The target is an endonuclease domain-containing protein from a Candidatus Dojkabacteria bacterium, possibly just one domain of it.

Target sequence: MILNYNPSLKDKAKKLRKNMTWSEAKLWVKLKNKQLGYDFHRQKPIDEYIVDFFCPELNLIIELDGTSHTEEKYEYDLKRQIKLESLGLKFLRFSEIDVKDRINDVIYTIEHWIESQQ

Starting nanobody, numbered sequentially along the chain: QVQLQESGGGLVQAGGSLRLSCATSTHISNLKVMAWFRQAPGKEREFVAVLTVRASDTDYANSVKNRFTISRDNAKNTVYLQMNSLKPEDTAVYYCAAVRNYPLGMSFEELANWGQGTQVTVSS

Structure prediction before any mutation:
């Protein structure tokens, strides 16, 4: 699948990659270098949005949800998910707490999702 | 559970316009997003338009962008889909959808409450 994105997002994505949260870094250590058999990208611009982690081969977005949310952020995340799903992309969402405290369960869930796509 | 009821479907000639309505059983302010989807016979349900309730931000499927407009009337607890420049490929059952609660790890289709649909038929 070829995915377009707004070029004005390039600088923002670059900054986000240099300033990962602790939970993002912890998950990245497990995803990088094709450790799950697939190539993941961090802070990837797609359409008008930047996603936390993206695997092109699986059409999979993995998102980490923080604990501090406004109602506007929840609405924005729903609108974003609808649009990205309409492009054929799939979502797995985890809380930052799950990544922090239960990383092995997070990886297990991702691996089982990948298996279900076979 | 939020109940949704669509109306305003019908038969219209290509190039024409039609406005769909979706009445909700709750104040729109209690919802996070409202959306329109459509399903042609033998095809999967596809996204058409979405509106965020607090921010009133919108987004559209590329196939309907600049022809369709989602809007709302809070006093009537109703969301609208204005459809202009209709084409035969717009023929489908149109569904209203709403999300009240923050979803956990699932697709929008699985999280949303859905109406029963209203038929739109565009003749050439």
């Amino acid at each position: 699948m070829i995915l377009n994105y707004n070029p004005s997002l390039k600088d923002k994505a670059k900054k986000l990659r240099k300033n990962m949260t602790w939970s993002e870094a912890k998950l990245w250590v497990k995803l990088k270098n094709k450790q799950l058999g697939y190539d993941f990208h961090r802070q990837k611009p797609i359409d008008e949005y930047i996603v936390d982690f993206f695997c092109p081969e699986l059409n999979l977005i993995i998102e980490l949800d923080g604990t501090s949310h406004t109602e506007e952020k929840y609405e924005y995340d729903l609108k974003r998910q609808i649009k990205l799903e309409s492009l054929g992309l799939k979502f797995l969402r985890f809380s930052e707490i799950d990544v922090k405290d239960r990383i092995n369960d997070v990886i297990y869930t991702i691996e089982h999702w990948i298996e279900s796509q076979q | 559970q939020v109940q949704l009821q669509e109306s305003g479907g019908g038969l219209v000639q290509a190039g024409g316009s039609l406005r769909l309505s979706c009445a909700t059983s709750t104040h729109i302010s209690n919802l996070k997003v409202m959306a329109w989807f459509r399903q042609a016979p033998g095809k999967e349900r596809e996204f058409v338009a979405v509106l965020t309730v607090r921010a009133s931000d919108t987004d559209y499927a590329n196939s309907v962008k600049n022809r369709f407009t989602i809007s709302r009337d809070n006093a009537k607890n109703t969301v609208y889909l204005q459809m202009n420049s209709l084409k035969p490929e717009d023929t489908a059952v149109y569904y209203c959808a709403a999300v009240r609660n923050y979803p956990l790890g699932m697709s929008f289709e699985e999280l949303a409450n859905w109406g029963q649909g209203t038929q739109v038929t565009v003749s050439s």

Every structure and binding effect described here was predicted by computation, not measured.

Thr52Tyr + Arg54Tyr + Phe108Thr left the nanobody a weaker predicted binder than the starting design, which served as the reference. In CDR2, Tyr52 reached further along a target helix, adding Leu78 and Ile82 to its contacts. However, neutral Tyr54 could not keep arginine's salt bridge to the target's Glu72, and the small Thr108 in CDR3 only grazed Ile82, where phenylalanine had rested. These losses may have outweighed the gain.

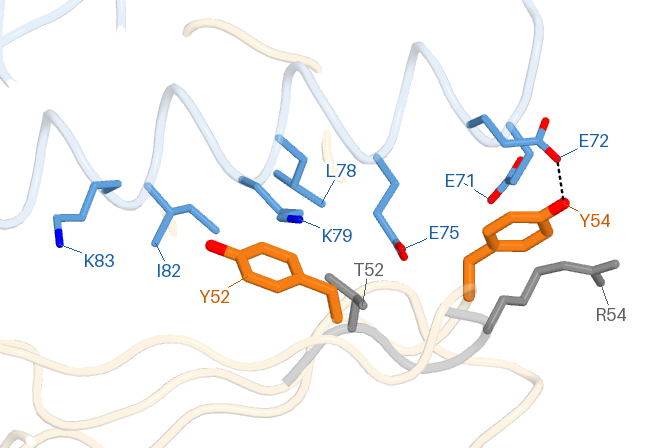
Arg54Tyr and Thr52Tyr near the target's Glu72, Glu75 and Ile82, with the old binder laid onto the new pose (old side chains gray, new ones orange, target residues blue). Throughout, dashed lines are the polar contacts of just the one model drawn; the description keeps to bonds found in a majority of the models.

Grafting Arg54Asp + Asp59Asn + Tyr102Phe onto the reference greatly loosened its modelled grip. No reliable pose emerged, so only the old contacts offered clues. Arg54 had paired with the target's Glu72, and Asp59 with its Lys83. Reversing one charge and erasing the other plausibly spoiled both pairings.

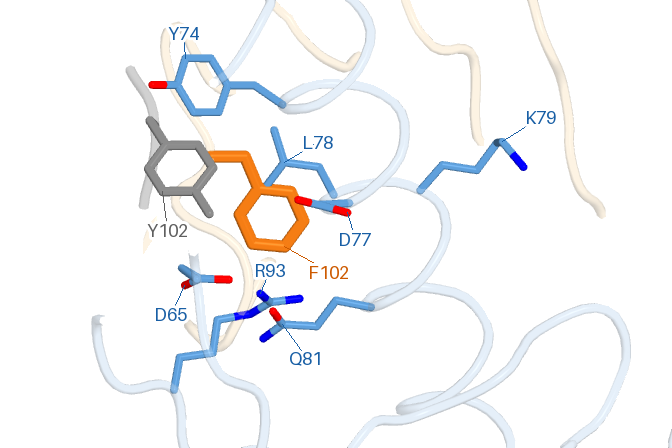
Tyr102Phe near the target's Tyr74 and Leu78, with the mutant laid onto the earlier pose.

With Ala55Gly + Tyr102Leu, predicted binding rose, and this mutant became the reference. Gly55 kept alanine's backbone hydrogen bond to the target's Glu75. In CDR3, Tyr102 had leaned against the target's Tyr74, whereas Leu102 made a backbone hydrogen bond to it and touched Leu78. Leucine may have fitted this hydrophobic patch better, although the two substitutions were not separated.

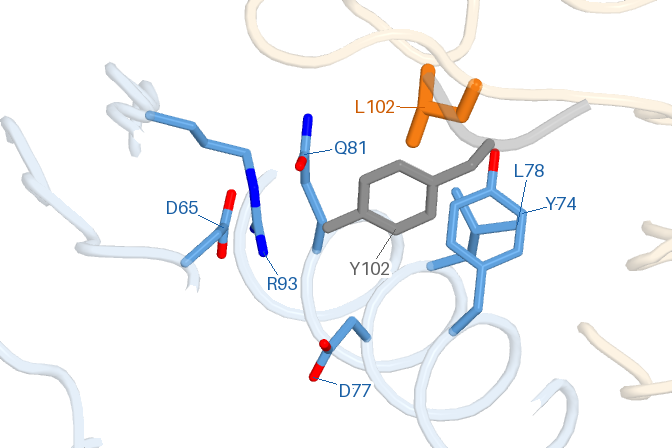
Tyr102Leu near the target's Tyr74 and Leu78.

Thr52Ser + Leu102Tyr + Pro103Gly fell far short of the reference in the prediction. Ser52, lacking threonine's methyl group, lost contact with the target's Lys79, and Tyr102 lay against Glu71 and Tyr74 instead of Leu78. Gly103 gained a backbone hydrogen bond to Tyr74, but removing proline may have made CDR3 too flexible.

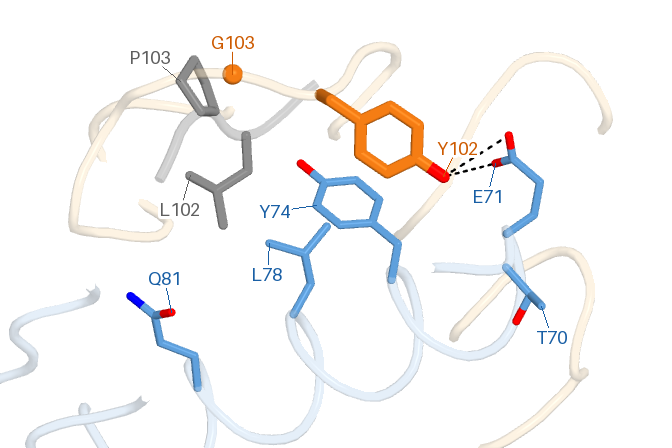
Leu102Tyr and Pro103Gly near the target's Glu71, Tyr74 and Leu78.

Thr52Asn + Leu104Ile + Gly105Glu produced a much weaker predicted binder that could not be placed with confidence. Thr52 had sat against the target's Glu75 and Lys79, Leu104 against Asp65, and Gly105 at the edge of Arg93. Those contacts did not reveal which substitution was responsible.

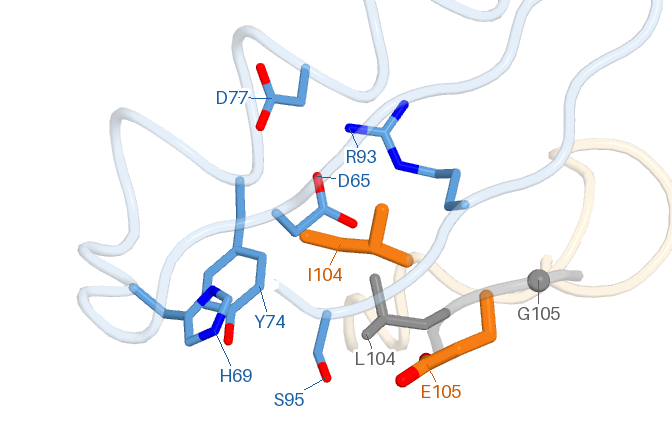
Leu104Ile and Gly105Glu near the target's Asp65, Tyr74 and Arg93.

Adding Val33Asn + Asn101Tyr loosened the computed grip. In CDR1, Asn33 still touched the target's Leu78 and gained a hydrogen bond to the Glu75 backbone, while Tyr101 found no stable partner. The binder's Gly55 and Leu102 lost their backbone hydrogen bonds. A polar amide was probably a poorer neighbor for Leu78 than valine.

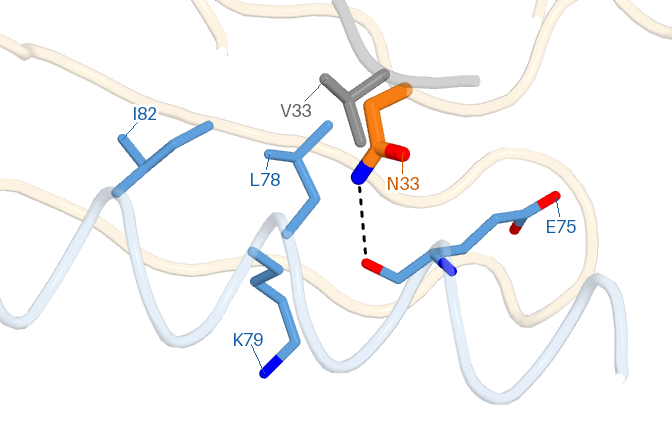
Val33Asn near the target's Glu75 and Leu78.

With Val99Ala + Leu102Phe, modelled binding held about steady, and the reference was retained. Val99 had only brushed the target's Leu78, so shortening it gave up little. Phe102 kept the Leu78 contact and reached Gln81 but lost the backbone hydrogen bond to Tyr74, apparently an even trade.

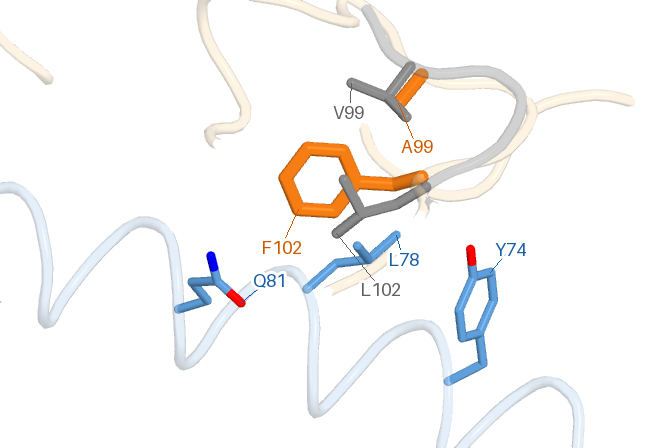
Leu102Phe and Val99Ala near the target's Tyr74, Leu78 and Gln81.

Lys32Tyr + Met34Leu + Val99Met outperformed the reference in the prediction and replaced it. In CDR1, Tyr32 exchanged lysine's salt bridge to the target's Glu71 for a hydrogen bond and no longer touched Tyr74 or Leu78. The longer Met99 settled against Leu78, which Leu102 released, while position 34 stayed off the interface. The binder's Arg54 also gained a salt bridge to Glu75. Both that pairing and methionine's hydrophobic reach may have helped.

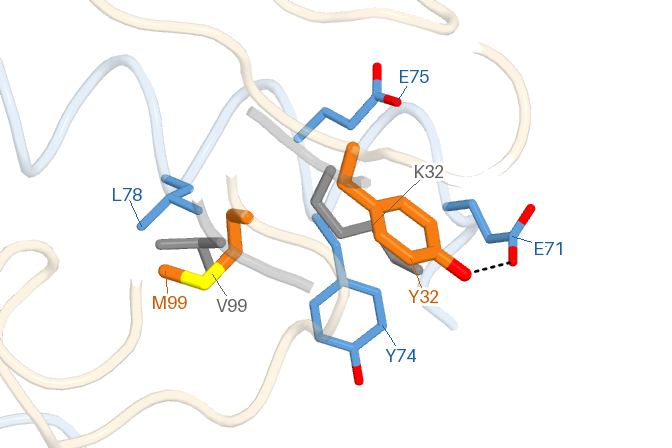
Lys32Tyr and Val99Met near the target's Glu71, Glu75 and Leu78.

Met99Val + Met106Leu left a weaker predicted binder. Val99 still touched the target's Leu78, and Leu106 merely skimmed Gln81, where methionine had made no lasting contact. The contacts changed too little to explain the drop.

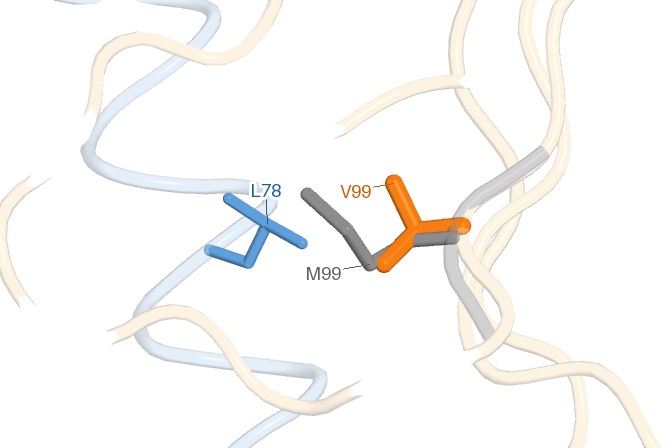
Met99Val beside the target's Leu78.

Grafting on Leu102Trp + Phe108Tyr weakened the modelled hold. Trp102 reached the target's Leu78 and made a backbone hydrogen bond to Tyr74, while Tyr108 kept Ile82 and added Glu85. The added contacts did not account for the decline, though the bulkier side chains may have carried a cost in fit.

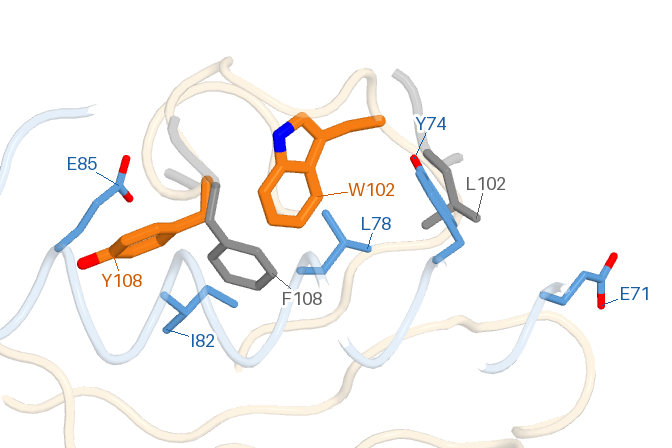
Leu102Trp and Phe108Tyr near the target's Tyr74, Leu78, Ile82 and Glu85.

With Tyr32Phe + Asp57Tyr + Leu102His, predicted binding dropped. Phe32 lacked the hydroxyl to hydrogen-bond with the target's Glu71. Tyr57 added a contact with Tyr76 but removed a negative charge beside Lys79, and His102 shifted from Tyr74 to Leu78. The binder's Gly55 also lost its bond to Glu75, so weakened polar anchoring was a plausible cause.

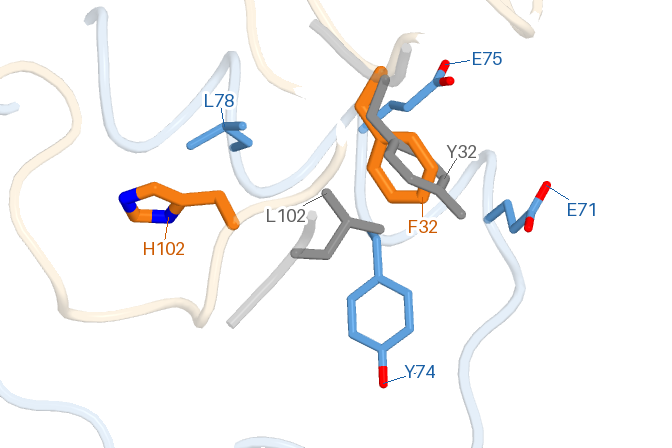
Tyr32Phe and Leu102His near the target's Glu71, Tyr74 and Leu78.

Val53Lys + Asp57Gln ranked far below the reference in predicted binding. Lys53 formed a salt bridge with the target's Glu71, but Tyr32 lost its hydrogen bond there, and both the Arg54 salt bridge and the Gly55 backbone bond to Glu75 disappeared. Gln57 stayed beside Lys79 without a complementary charge. The new lysine may have disrupted a better network than it created.

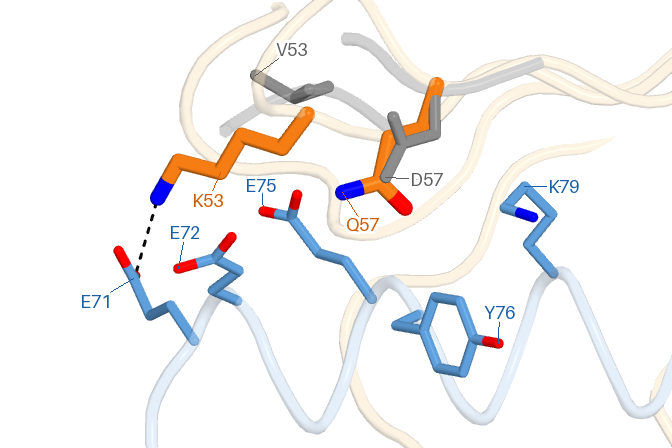
Asp57Gln and Val53Lys near the target's Glu71, Glu75 and Lys79.

Val33Glu + Thr58Asp gave a far weaker predicted binder with no dependable pose. Val33 had rested on the target's Leu78, while Thr58 had hardly touched Lys79. Glutamate at position 33 would put a charge against a hydrophobic side chain and near Glu75, a likely double penalty.

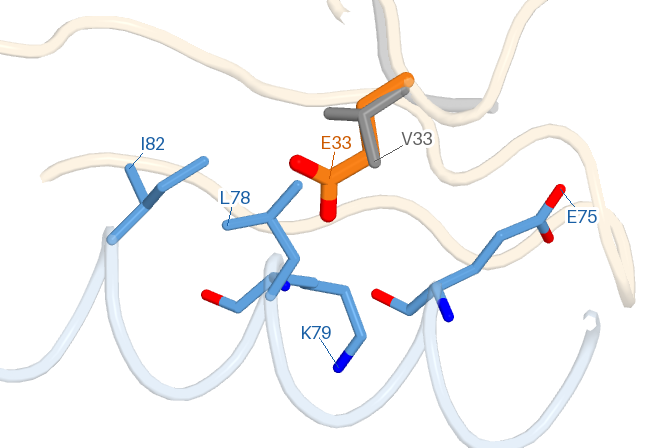
Val33Glu near the target's Glu75 and Leu78, with the mutant laid onto the earlier pose.

Introducing Gly55Ala + Asp57Ile loosened the predicted grip. Ala55 preserved the backbone bond to the target's Glu75, and Ile57 still touched Lys79, but the binder's Tyr32 and Asn62 lost hydrogen bonds to Glu71 and Lys83, respectively. Position 57 had again lost its negative charge, which suggested, without isolating the effect, that aspartate suited Lys79.

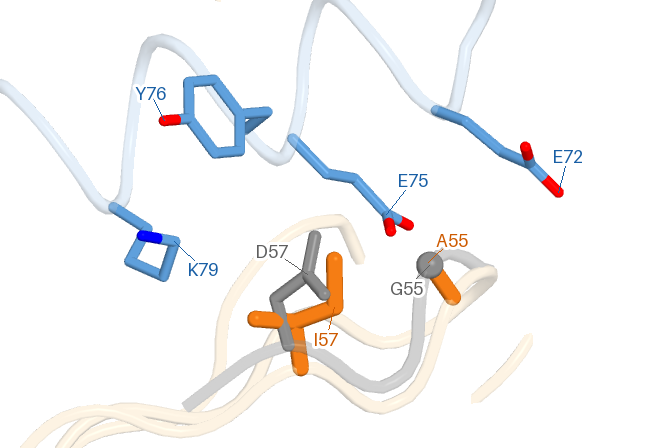
Gly55Ala and Asp57Ile near the target's Glu75 and Lys79.

With Arg54Gly + Gly55His + Asp59Arg, computed binding fell steeply and the pose became uncertain. Glycine removed the side chain that had bridged to the target's Glu71 and Glu75, and histidine added bulk next door. Asp59 had bonded to Tyr49 and Lys83. An arginine there would probably repel Lys83, despite the target's nearby Asp47.

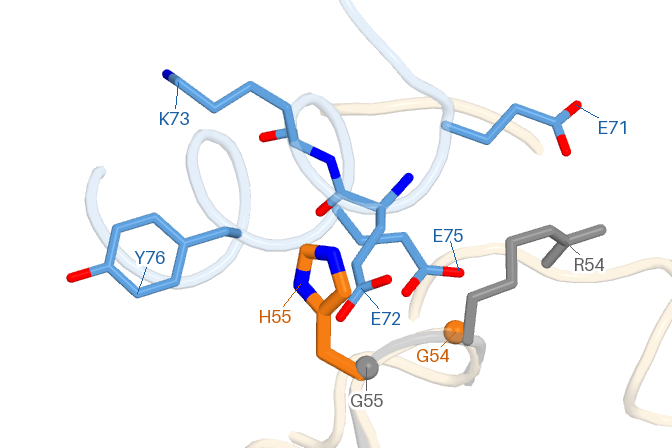
Arg54Gly and Gly55His near the target's Glu71, Glu72 and Glu75, with the mutant laid onto the earlier pose.

Tyr32Lys + Ser56Gly underperformed the reference in the model. Lys32 touched the target's Glu71 but neither kept tyrosine's hydrogen bond nor recovered the original salt bridge, and the binder's Arg54 lost its bridge to Glu75. Position 56 made no steady contact either way, which pointed toward the tyrosine, although glycine could have altered the loop.

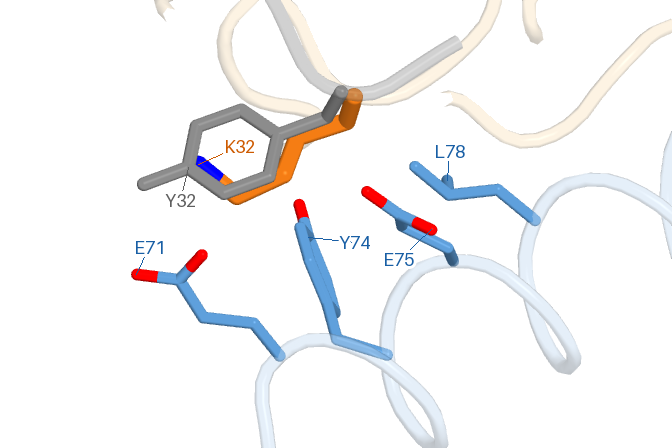
Tyr32Lys near the target's Glu71, Tyr74 and Glu75.

Val33Met + Val50Gln left a much weaker predicted binder, without a trustworthy pose. The two valines had lain against the target's Leu78 and Lys79, respectively. Longer side chains may have crowded this close approach to the helix.

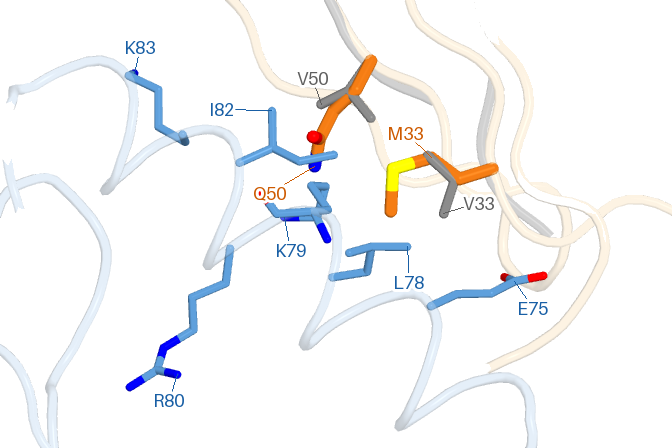
Val33Met and Val50Gln near the target's Leu78, Lys79 and Ile82, with the mutant laid onto the earlier pose.

The best design overall carried Lys32Tyr + Met34Leu + Ala55Gly + Val99Met + Tyr102Leu. It was predicted to bind far better than the starting nanobody, with moderate confidence in the modelled interface.

Final sequence: QVQLQESGGGLVQAGGSLRLSCATSTHISNLYVLAWFRQAPGKEREFVAVLTVRGSDTDYANSVKNRFTISRDNAKNTVYLQMNSLKPEDTAVYYCAAMRNLPLGMSFEELANWGQGTQVTVSS

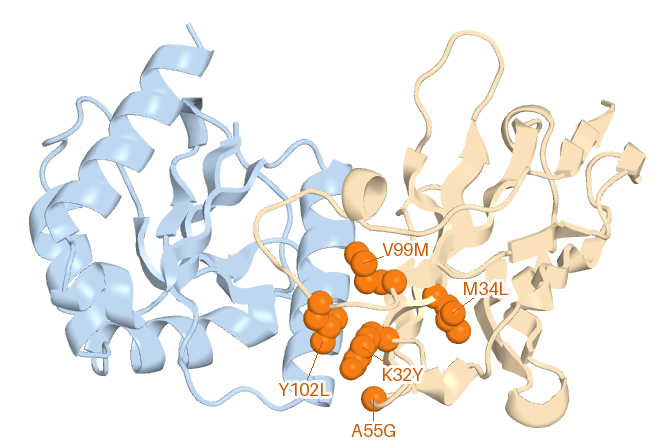
The final complex, with the target pale blue, the binder pale orange and the side chains that differ from the start as orange spheres.

The predictions favored a binder that followed the changing chemistry of the target's helical surface from Glu71 to Ser86. At the acidic end, Glu71 and Glu75 were best met by the binder's hydrogen-bonding Tyr32, positively charged Arg54 and the backbone of residues 53 to 55, with glycine at 55. The hydrophobic stretch of Tyr74, Leu78 and Ile82 suited the binder's compact Val33, longer Met99, aliphatic Leu102 and Leu104, and aromatic Phe108 and framework Phe47. The target's Lys79 and Lys83 favored aspartates at binder positions 57 and 59, with small Val50 and Thr52 alongside.

Because substitutions were always combined, these preferences remained inferences. The predictions argued against removing the charges at binder positions 54, 57 and 59, placing polar or longer side chains at 33 and 50, and adding a lysine at 53. Extra contacts were not enough in themselves, especially when they came at the expense of the network around the target's Glu71 and Glu75.